# A nanobody against a DUF507 domain-containing protein

A tyrosine in a loop between helices is the landmark of this site, with methionines, leucines and a few polar and charged side chains nearby. The target is a DUF507 domain-containing protein from unclassified Acidobacteriota, possibly a single domain of it. All structures and outcomes here come from a structural model and are plausible predictions that no experiment has checked.

Target: MALRREYVRFLSVKVAEELQKQEMIAVPEALDLAEQVFQVMDTEVNLEHRIDDEVRSLLNQYQDQMRQSGASYQEMFKLIKNKLVKERKLVL

Starting nanobody: QVQLQESGGGLVQPGGSLRLSCAASGSIDSIILEGWYRQPPGKQREWVATIFANGGINYADSVKGRFAISRDNAKNTVYLQMNDLKPEDTAVYYCNALTLSSSSWGQGTQVTVSS

Backbone model:
């Protein structure tokens, strides 16, 4: 699941604006908070894409050995991704 | 790192059988696949069989029907059962493990098929 980055920023600004309207934070803090919320949300939304890119990089690294062993790309992609997710204790 | 230790090689007559073992230790949870390769005298190393972490298995055409790869997860050991051995199966057999970070090899075990 991936949200477009501009939509993530829009939502982050709305969260900060609502906190300001409810007088939970001041205007300067709302601007900084919106950027901080955006950074956290953007990182989480893009996590699976970044993991997929790492899997592809590892597949390229082992390309010759995989060809020699009769491994399919799709099978190896799944195996590597599962190991990475488990090793890093990720929730995707 | 993964350390691999082969055993079970030896001298056998044509038509005979041997079982090779490859014990793995170290960072074994990161293993994606394990396999057997062999290097015949004066030739390049060639692929024999692979077992994947999910249990899938592939064989080189030259050994299909005669060799069987298996894994005992409790012992972290991969086996190669070699049946109906032929003089052309004579080689040093190597175990290999591919992990997320590296490819590891054992020291090799000699298999000789001779009258």
């Amino acid at each position: 699941m991936a949200l477009r980055r501009e939509y993530v920023r829009f939502l982050s600004v709305k969260v900060a604006e609502e906190l300001q309207k409810q007088e939970m934070i001041a205007v300067p803090e709302a601007l900084d908070l919106a950027e901080q919320v955006f950074q956290v949300m953007d990182t989480e939304v893009n996590l699976e894409h970044r993991i997929d890119d790492e899997v592809r990089s590892l597949l390229n690294q082992y390309q010759d050995q995989m060809r020699q062993s009769g491994a399919s790309y799709q099978e190896m992609f799944k195996l590597i991704k599962n190991k990475l997710v488990k090793e890093r204790k990720l929730v995707l | 790192q993964v350390q691999l230790q082969e055993s079970g090689g030896g001298l056998v007559q044509p038509g005979g059988s041997l079982r090779l073992s490859c014990a793995a230790s170290g960072s074994i949870d990161s293993i994606i696949l394990e396999g057997w390769y062999r290097q015949p005298p004066g030739k390049q190393r060639e692929w024999v069989a692979t077992i994947f972490a999910n249990g899938g298995i592939n064989y080189a055409d030259s050994v299909k029907g005669r060799f069987a790869i298996s894994r005992d997860n409790a012992k972290n050991t991969v086996y190669l059962q070699m049946n109906d051995l032929k003089p052309e199966d004579t080689a040093v057999y190597y175990c290999n493990a591919l992990t997320l970070s590296s490819s590891s090899w054992g020291q090799g075990t000699q298999v000789t098929v001779s009258s």

Numbering runs sequentially along each chain, with no antibody scheme. At the start, the binder's CDR3 backbone hydrogen-bonds to that tyrosine, target Y62, while CDR1 and CDR2 cover target M76, L79 and I80. Substitutions are always in the binder, and each step is compared with the baseline, the best design up to that point.

## The flanks of the site and the CDR3 face

As far as binding the target goes, S30T/G56R is predicted to be highly beneficial. In CDR2, G56 has no steady contact, whereas R56 lies along target E75 and forms a salt bridge with it. In CDR1, T30 only grazes the target, much as serine does. Framework Y37 gains a hydrogen bond to target Q65, though binder N58 and S101 lose bonds. The new charge pair is the likeliest explanation, but it is not tested alone. Both substitutions enter the baseline.

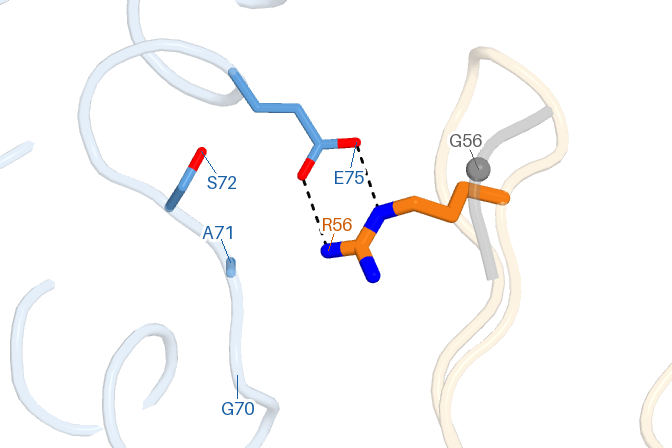
G56R near target G70, A71, S72 and E75, with the old side chain gray, the new one orange and the target's residues blue. The close-ups each come from a single predicted structure, whose polar contacts are dashed; the text goes by what most predictions agree on, which may be fewer bonds.

The next step modifies the binder through N58Q/L98G, and its predicted affinity falls sharply. The longer Q58 rests against target S69 but lacks asparagine's hydrogen bond to that backbone. In CDR3, L98 covers target Y62 and Q65, while glycine hardly reaches Y62. Binder I32 and L33 also leave target M76. Removing the leucine probably leaves a gap in the nonpolar core. The baseline stands.

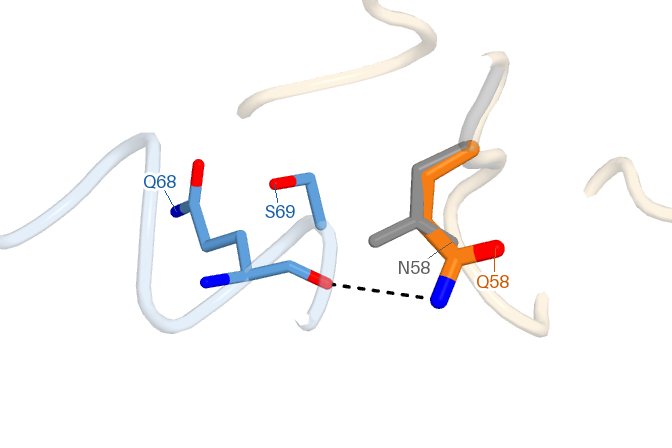
N58Q beside target Q68 and S69, with the old binder laid onto the new pose.

The computed binding outcome for N54H/S103Y, set against the baseline, is a loss. H54 keeps asparagine's contacts with target E75 and L79. In CDR3, S103 only brushes the surface, whereas tyrosine presses against target Q65, and binder Y37 and N96 lose their hydrogen bonds to that glutamine. The ring may be crowding out its polar partners. Neither substitution is kept.

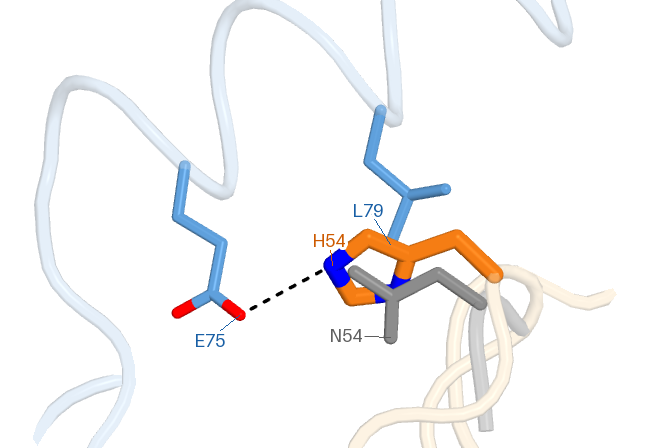
N54H beside target E75 and L79.

With R56N/S103D, the binder is expected to bind far more weakly than the baseline. The model cannot place this variant reliably, so there are no new contacts to read. Asparagine cannot form the salt bridge to target E75, and aspartate adds a negative charge to CDR3, but their shares of the loss are unknown. The pair is dropped.

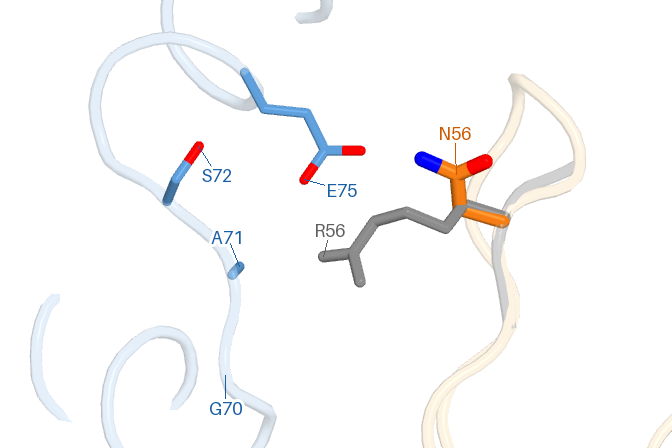
R56N near target G70, A71, S72 and E75, with the variant laid onto the earlier design's pose.

The binder carrying L98Y/T99A greatly underperforms the baseline in predicted binding. Y98 still meets target Y62 but no longer Q65, and A99 loses threonine's backbone hydrogen bond to Y62. Bonds from binder Y37, N96 and S102 go too. Since alanine has the same backbone groups as threonine, this suggests a shifted loop, perhaps pushed by the larger ring. The baseline is unchanged.

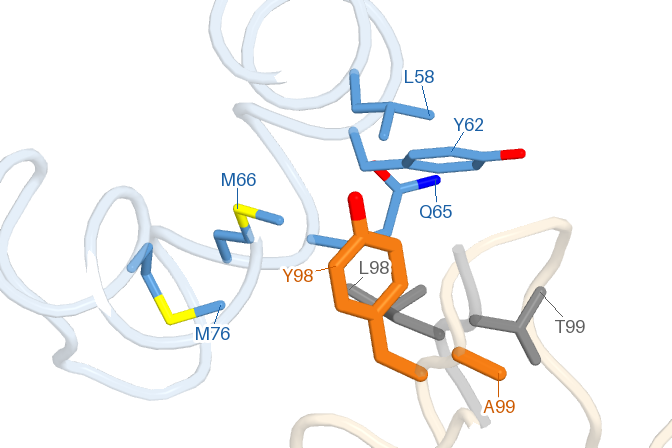
L98Y/T99A with target L58, Y62, Q65, M66 and M76.

## From K83 and E87 to the Y62 surface

For target binding, D29S/S102G is predicted to be beneficial. S29 in CDR1 keeps the backbone hydrogen bond to target K83 and adds a bond to target E87, against which binder T30 now settles. A neutral hydroxyl plausibly suits this glutamate better than aspartate's like charge. G102 retains the backbone bond to target Y62, which needs no side chain. Both are carried forward.

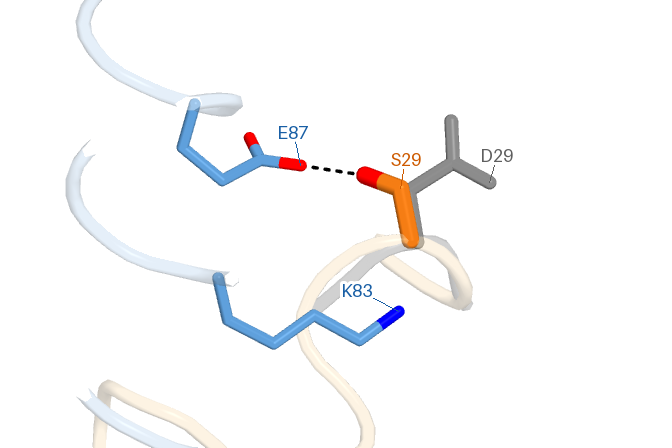
D29S beside target K83 and E87.

L33M/L98W modifies the binder next, and its modelled affinity drops steeply. M33 touches target M76 as leucine does. W98 reaches target M66 as well and hydrogen-bonds to Q65, but binder N96 loses its own bond to Q65 and binder F52 leaves target E75. The indole may gain its contacts by displacing its neighbours. Both are set aside.

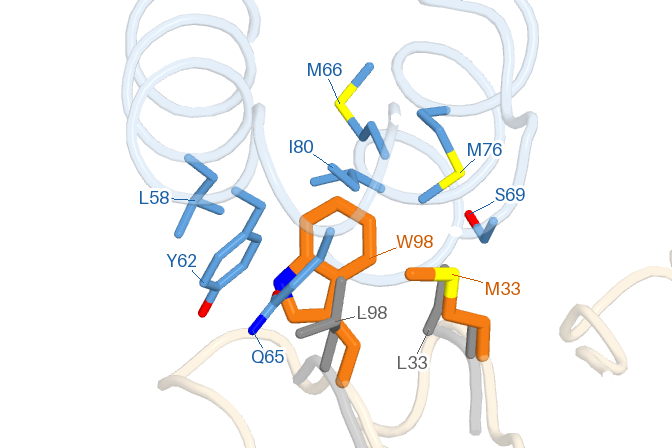
L33M/L98W with target L58, Y62, Q65, M66, S69, M76 and I80.

Relative to the baseline, the predicted outcome for L100A/S101I is a large loss. L100 in CDR3 spans target K83, L84 and E87, while alanine reaches only L84. I101 makes no lasting contact to compensate, and even serine only skims target Y62. Leucine probably matters because it covers both L84 and the aliphatic stems of the charged residues. The baseline stays.

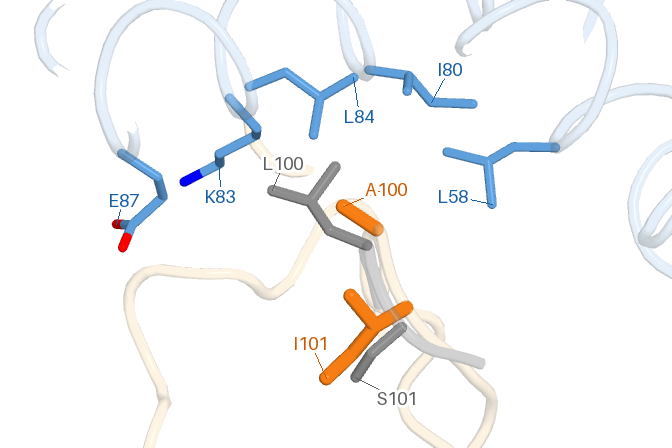
L100A/S101I with target L58, I80, K83, L84 and E87.

Evaluated next is T30A/L98I, which is computed to bind much more weakly than the baseline. A30 keeps only a faint touch on target E87. I98 meets the same target residues as leucine, yet binder I32 loses contact with target M76 and L79. Branching closer to the backbone might alter how the loops sit, though the contacts do not settle the cause. Neither is retained.

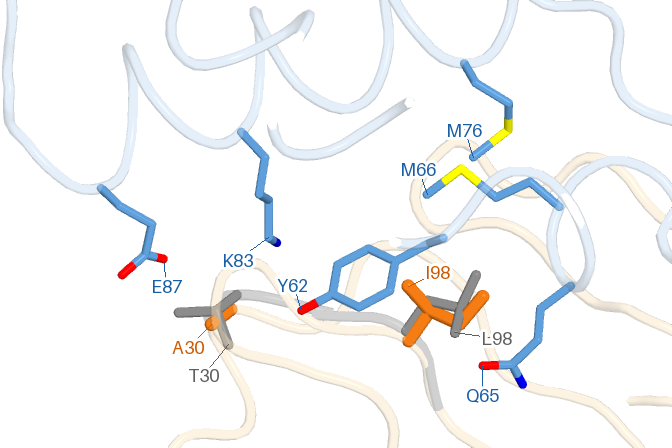
T30A/L98I with target Y62, Q65, M66, M76, K83 and E87.

## The patch around M76

A binder carrying E34V/F52L outperforms the baseline in predicted binding. Position 34 has no steady target contact with either side chain. In CDR2, L52 keeps phenylalanine's hold on target M76 and L79, trading A71 and E75 for S69. Binder N54 gains a hydrogen bond to target E75, R56 reaches target A71, and Y37 bonds to target Q68, although binder I32 and L33 slip off M76. The smaller leucine may let CDR2 seat better, but an indirect effect of V34 is also possible. Both join the baseline.

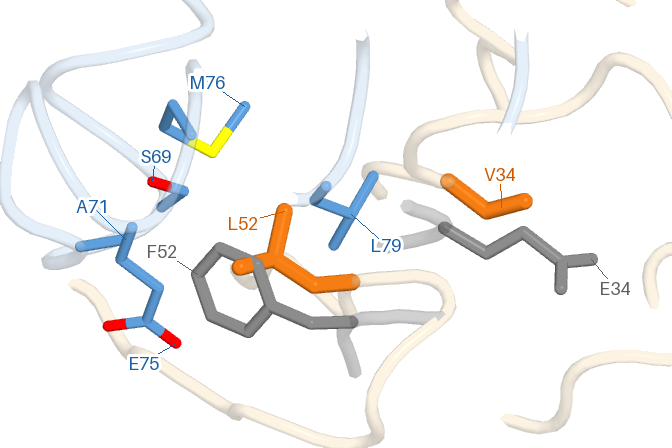
E34V/F52L with target S69, A71, E75, M76 and L79.

Where binding is concerned, L52F/L98F is expected to be strongly detrimental. F98 extends to target L58, M76 and I80 but leaves Q65, and the restored F52 swaps target S69 for A71. Hydrogen bonds from binder I31, Y37 and N54 disappear. Wider hydrophobic contact apparently does not repay the disturbance around it. Both leucines stay.

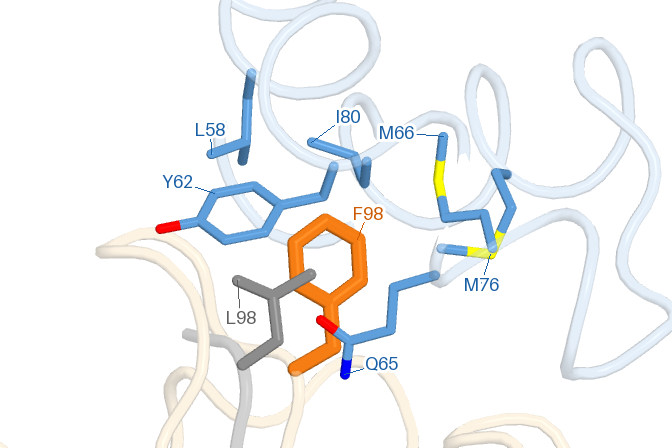
L98F among target L58, Y62, Q65, M66, M76 and I80.

When the binder is modified through I31L/N58D, its predicted affinity falls a long way. In the baseline, the I31 backbone bonds to target K83, and N58 bonds to the target Q68 backbone while lying against S69 and G70. The variant has no trustworthy pose, so contacts cannot explain the result. Aspartate does lack the amide donor that a backbone carbonyl would need. The pair is discarded.

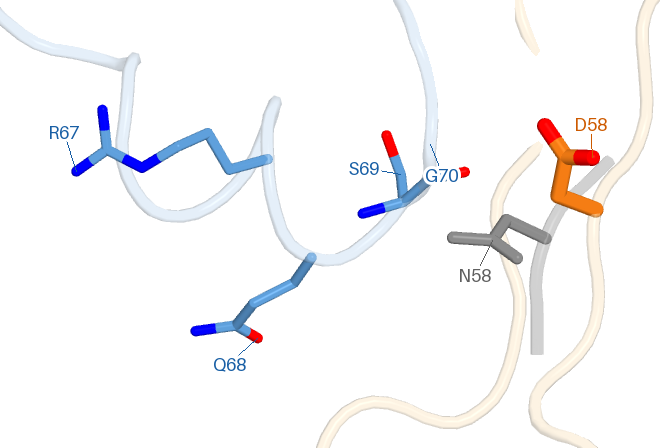
N58D near target R67, Q68, S69 and G70.

Against the baseline, the modelled outcome for I32F/L52F is a heavy loss. I32 in CDR1 sits against target L58 and I80, whereas F32 keeps I80 but turns to Y62 and M76. F52 adds target A71, which binder R56 loses, and the hydrogen bonds from binder Y37 and N54 vanish again. This repetition suggests that a ring at 52 hinders those bonds, though F32 may contribute. The baseline holds.

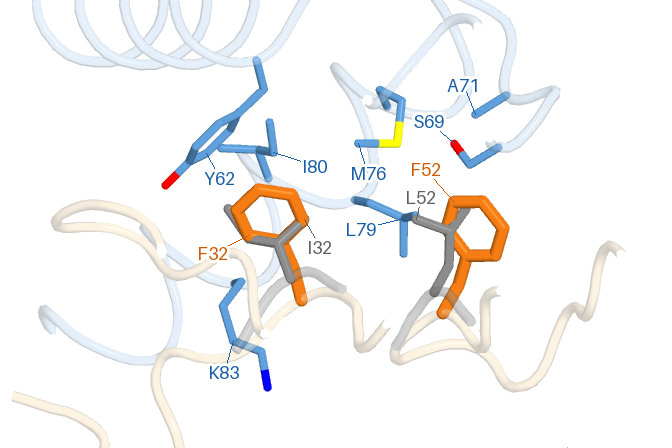
I32F/L52F with target Y62, S69, A71, M76, L79, I80 and K83.

With L33Y/L52Q, the binder is predicted to bind far less tightly than the baseline. Y33 turns a marginal contact into a hydrogen bond to target Q65 and packing against M66, S69 and M76. Q52, however, keeps only M76, and binder Y37 and N58 lose their bonds to target Q68. A polar amide probably suits this greasy patch poorly, and the tyrosine may crowd it. Neither is adopted.

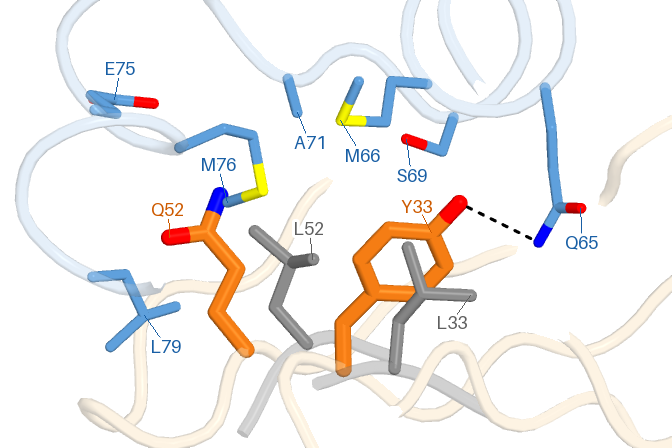
L33Y/L52Q with target Q65, M66, S69, A71, E75, M76 and L79.

## The polar rim

The variant carrying S29G/N58D underperforms the baseline in computed binding. It docks differently: G29 has none of serine's bonds to target K83 and E87, and D58 leaves the Q68 region for a salt bridge with target R88, close to the like charge of E87. That bridge belongs to another pose and does not show an improvement at the original site. The baseline remains.

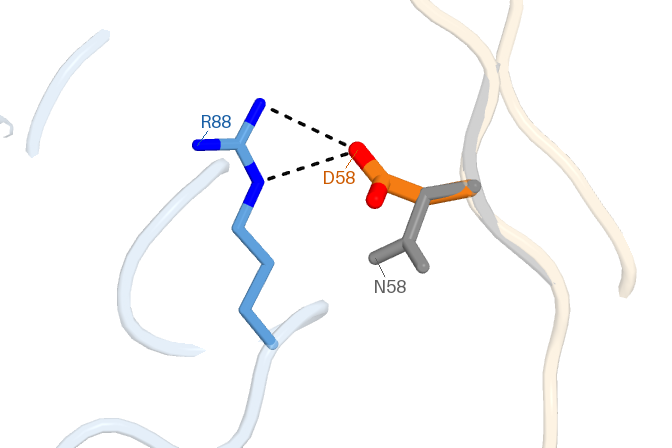
N58D beside target R88, with the old binder laid onto the new pose.

As for binding the target, L52P/S103P is predicted to be very detrimental. P52 gives up leucine's contacts with target S69, M76 and L79, and binder N54 and R56 lose contacts with target E75. P103 only skims target Y62, although binder T99 and G102 gain backbone bonds to it. Proline's short, constrained ring likely unseats CDR2. Both are rejected.

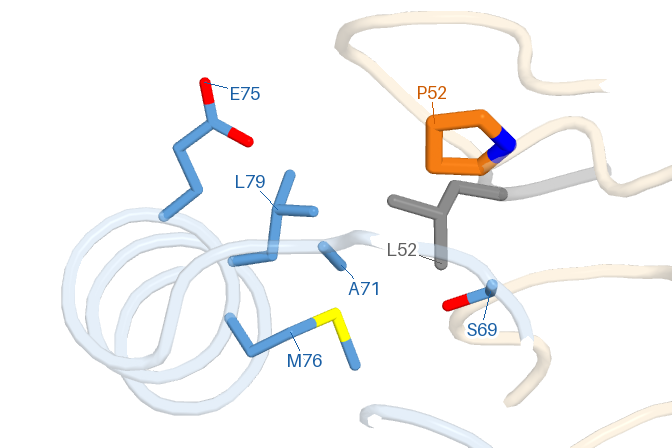
L52P near target S69, A71, E75, M76 and L79.

R56N/S103W modifies the binder, and its expected affinity falls markedly. N56 hydrogen-bonds to target E75 but lacks arginine's salt bridge and contact with A71. W103 moves from target Y62 to Q65, and binder L52 leaves target S69 and M76. A neutral hydrogen bond seems a poor replacement for the charge pair, though tryptophan's bulk may also cost something. Neither is carried forward.

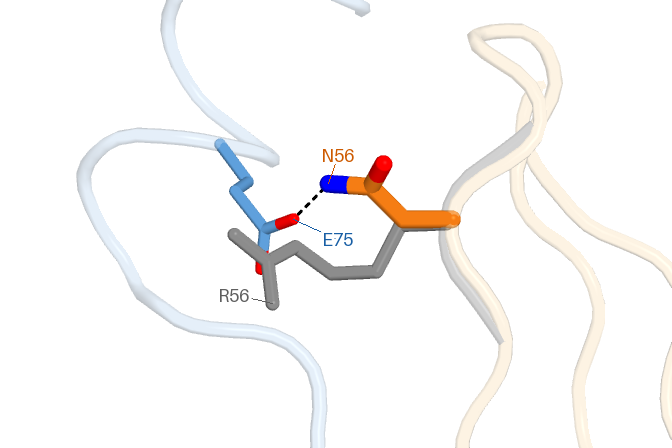
R56N beside target E75, with the old binder laid onto the new pose.

Compared with the baseline, the predicted result for R56L/N58R is a loss. L56 keeps contact with target A71 but not E75, and binder N54 loses its bond to E75 too. R58 bonds to the target backbone at R67 instead of Q68. An arginine at 58 does not reach the glutamate, so the placement of the charge probably matters. The baseline is kept.

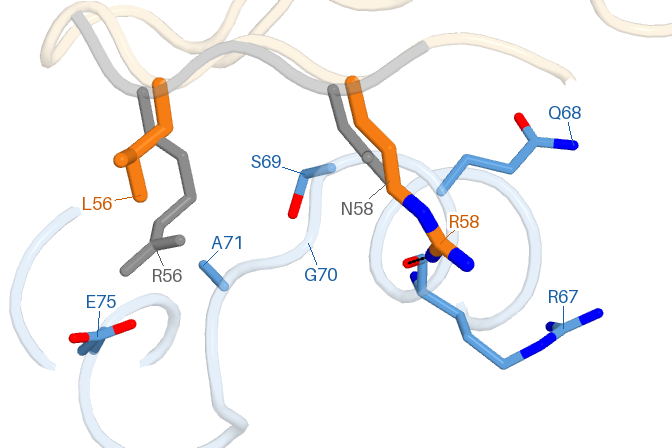
R56L/N58R with target R67, Q68, S69, G70, A71 and E75.

Evaluated with N96E/S103D, the binder is modelled to bind more weakly than the baseline. The pose changes, with E96 in CDR3 forming a salt bridge to target K83 in place of asparagine's hydrogen bond to Q65. D103 loses serine's contact with target Y62. The added acids may fit the original arrangement poorly, and neither is kept.

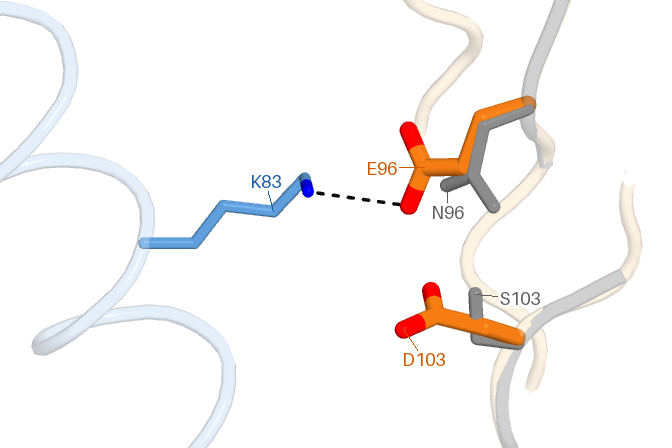
N96E/S103D with target K83, the old binder laid onto the new pose.

## The interface as a whole

The best design carries D29S/S30T/E34V/F52L/G56R/S102G. It is predicted to bind far better than the start, with a confidently modelled interface.

Final nanobody: QVQLQESGGGLVQPGGSLRLSCAASGSISTIILVGWYRQPPGKQREWVATILANGRINYADSVKGRFAISRDNAKNTVYLQMNDLKPEDTAVYYCNALTLSGSSWGQGTQVTVSS

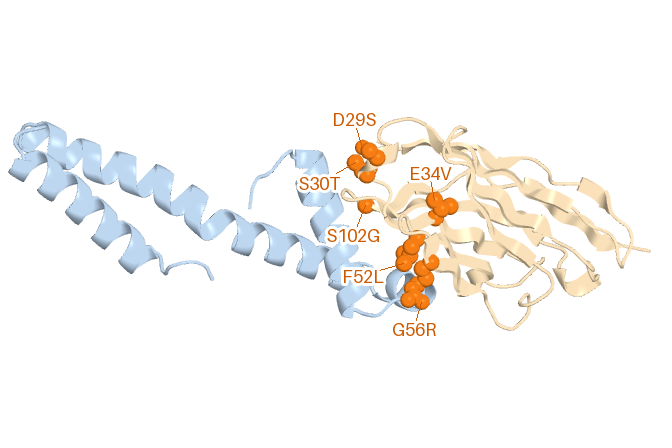
The final complex, with the target pale blue, the binder pale orange and side chains that differ from the start as orange spheres.

Because every step changes two positions, preferences at single positions are inferences. In the core, the predictions favor medium-sized aliphatic side chains: binder L98 against target Y62, Q65 and M66, L52 against M76 and L79, L100 against K83, L84 and E87, and I32 against L58 and I80. Every variant that replaces L98, whether with a smaller, isomeric or aromatic residue, fares much worse.

Around that core, they favor arginine at binder position 56 and asparagine at 54 for target E75, and small hydroxyl residues at 29 and 30 for target E87. Neutral hydrogen-bonding groups suit the target's glutamines, with binder N96 at Q65, and binder Y37 and N58 at Q68. Binder position 103 does best as serine.

The predictions argue against aromatic rings at binder positions 32, 33, 52, 98 and 103, glutamine or proline at 52, and shortening L100. They also disfavor acids at 58, 96 and 103, which each accompany a changed or uncertain pose. An extra contact appears to be worth little here if it displaces the hydrogen bonds around it.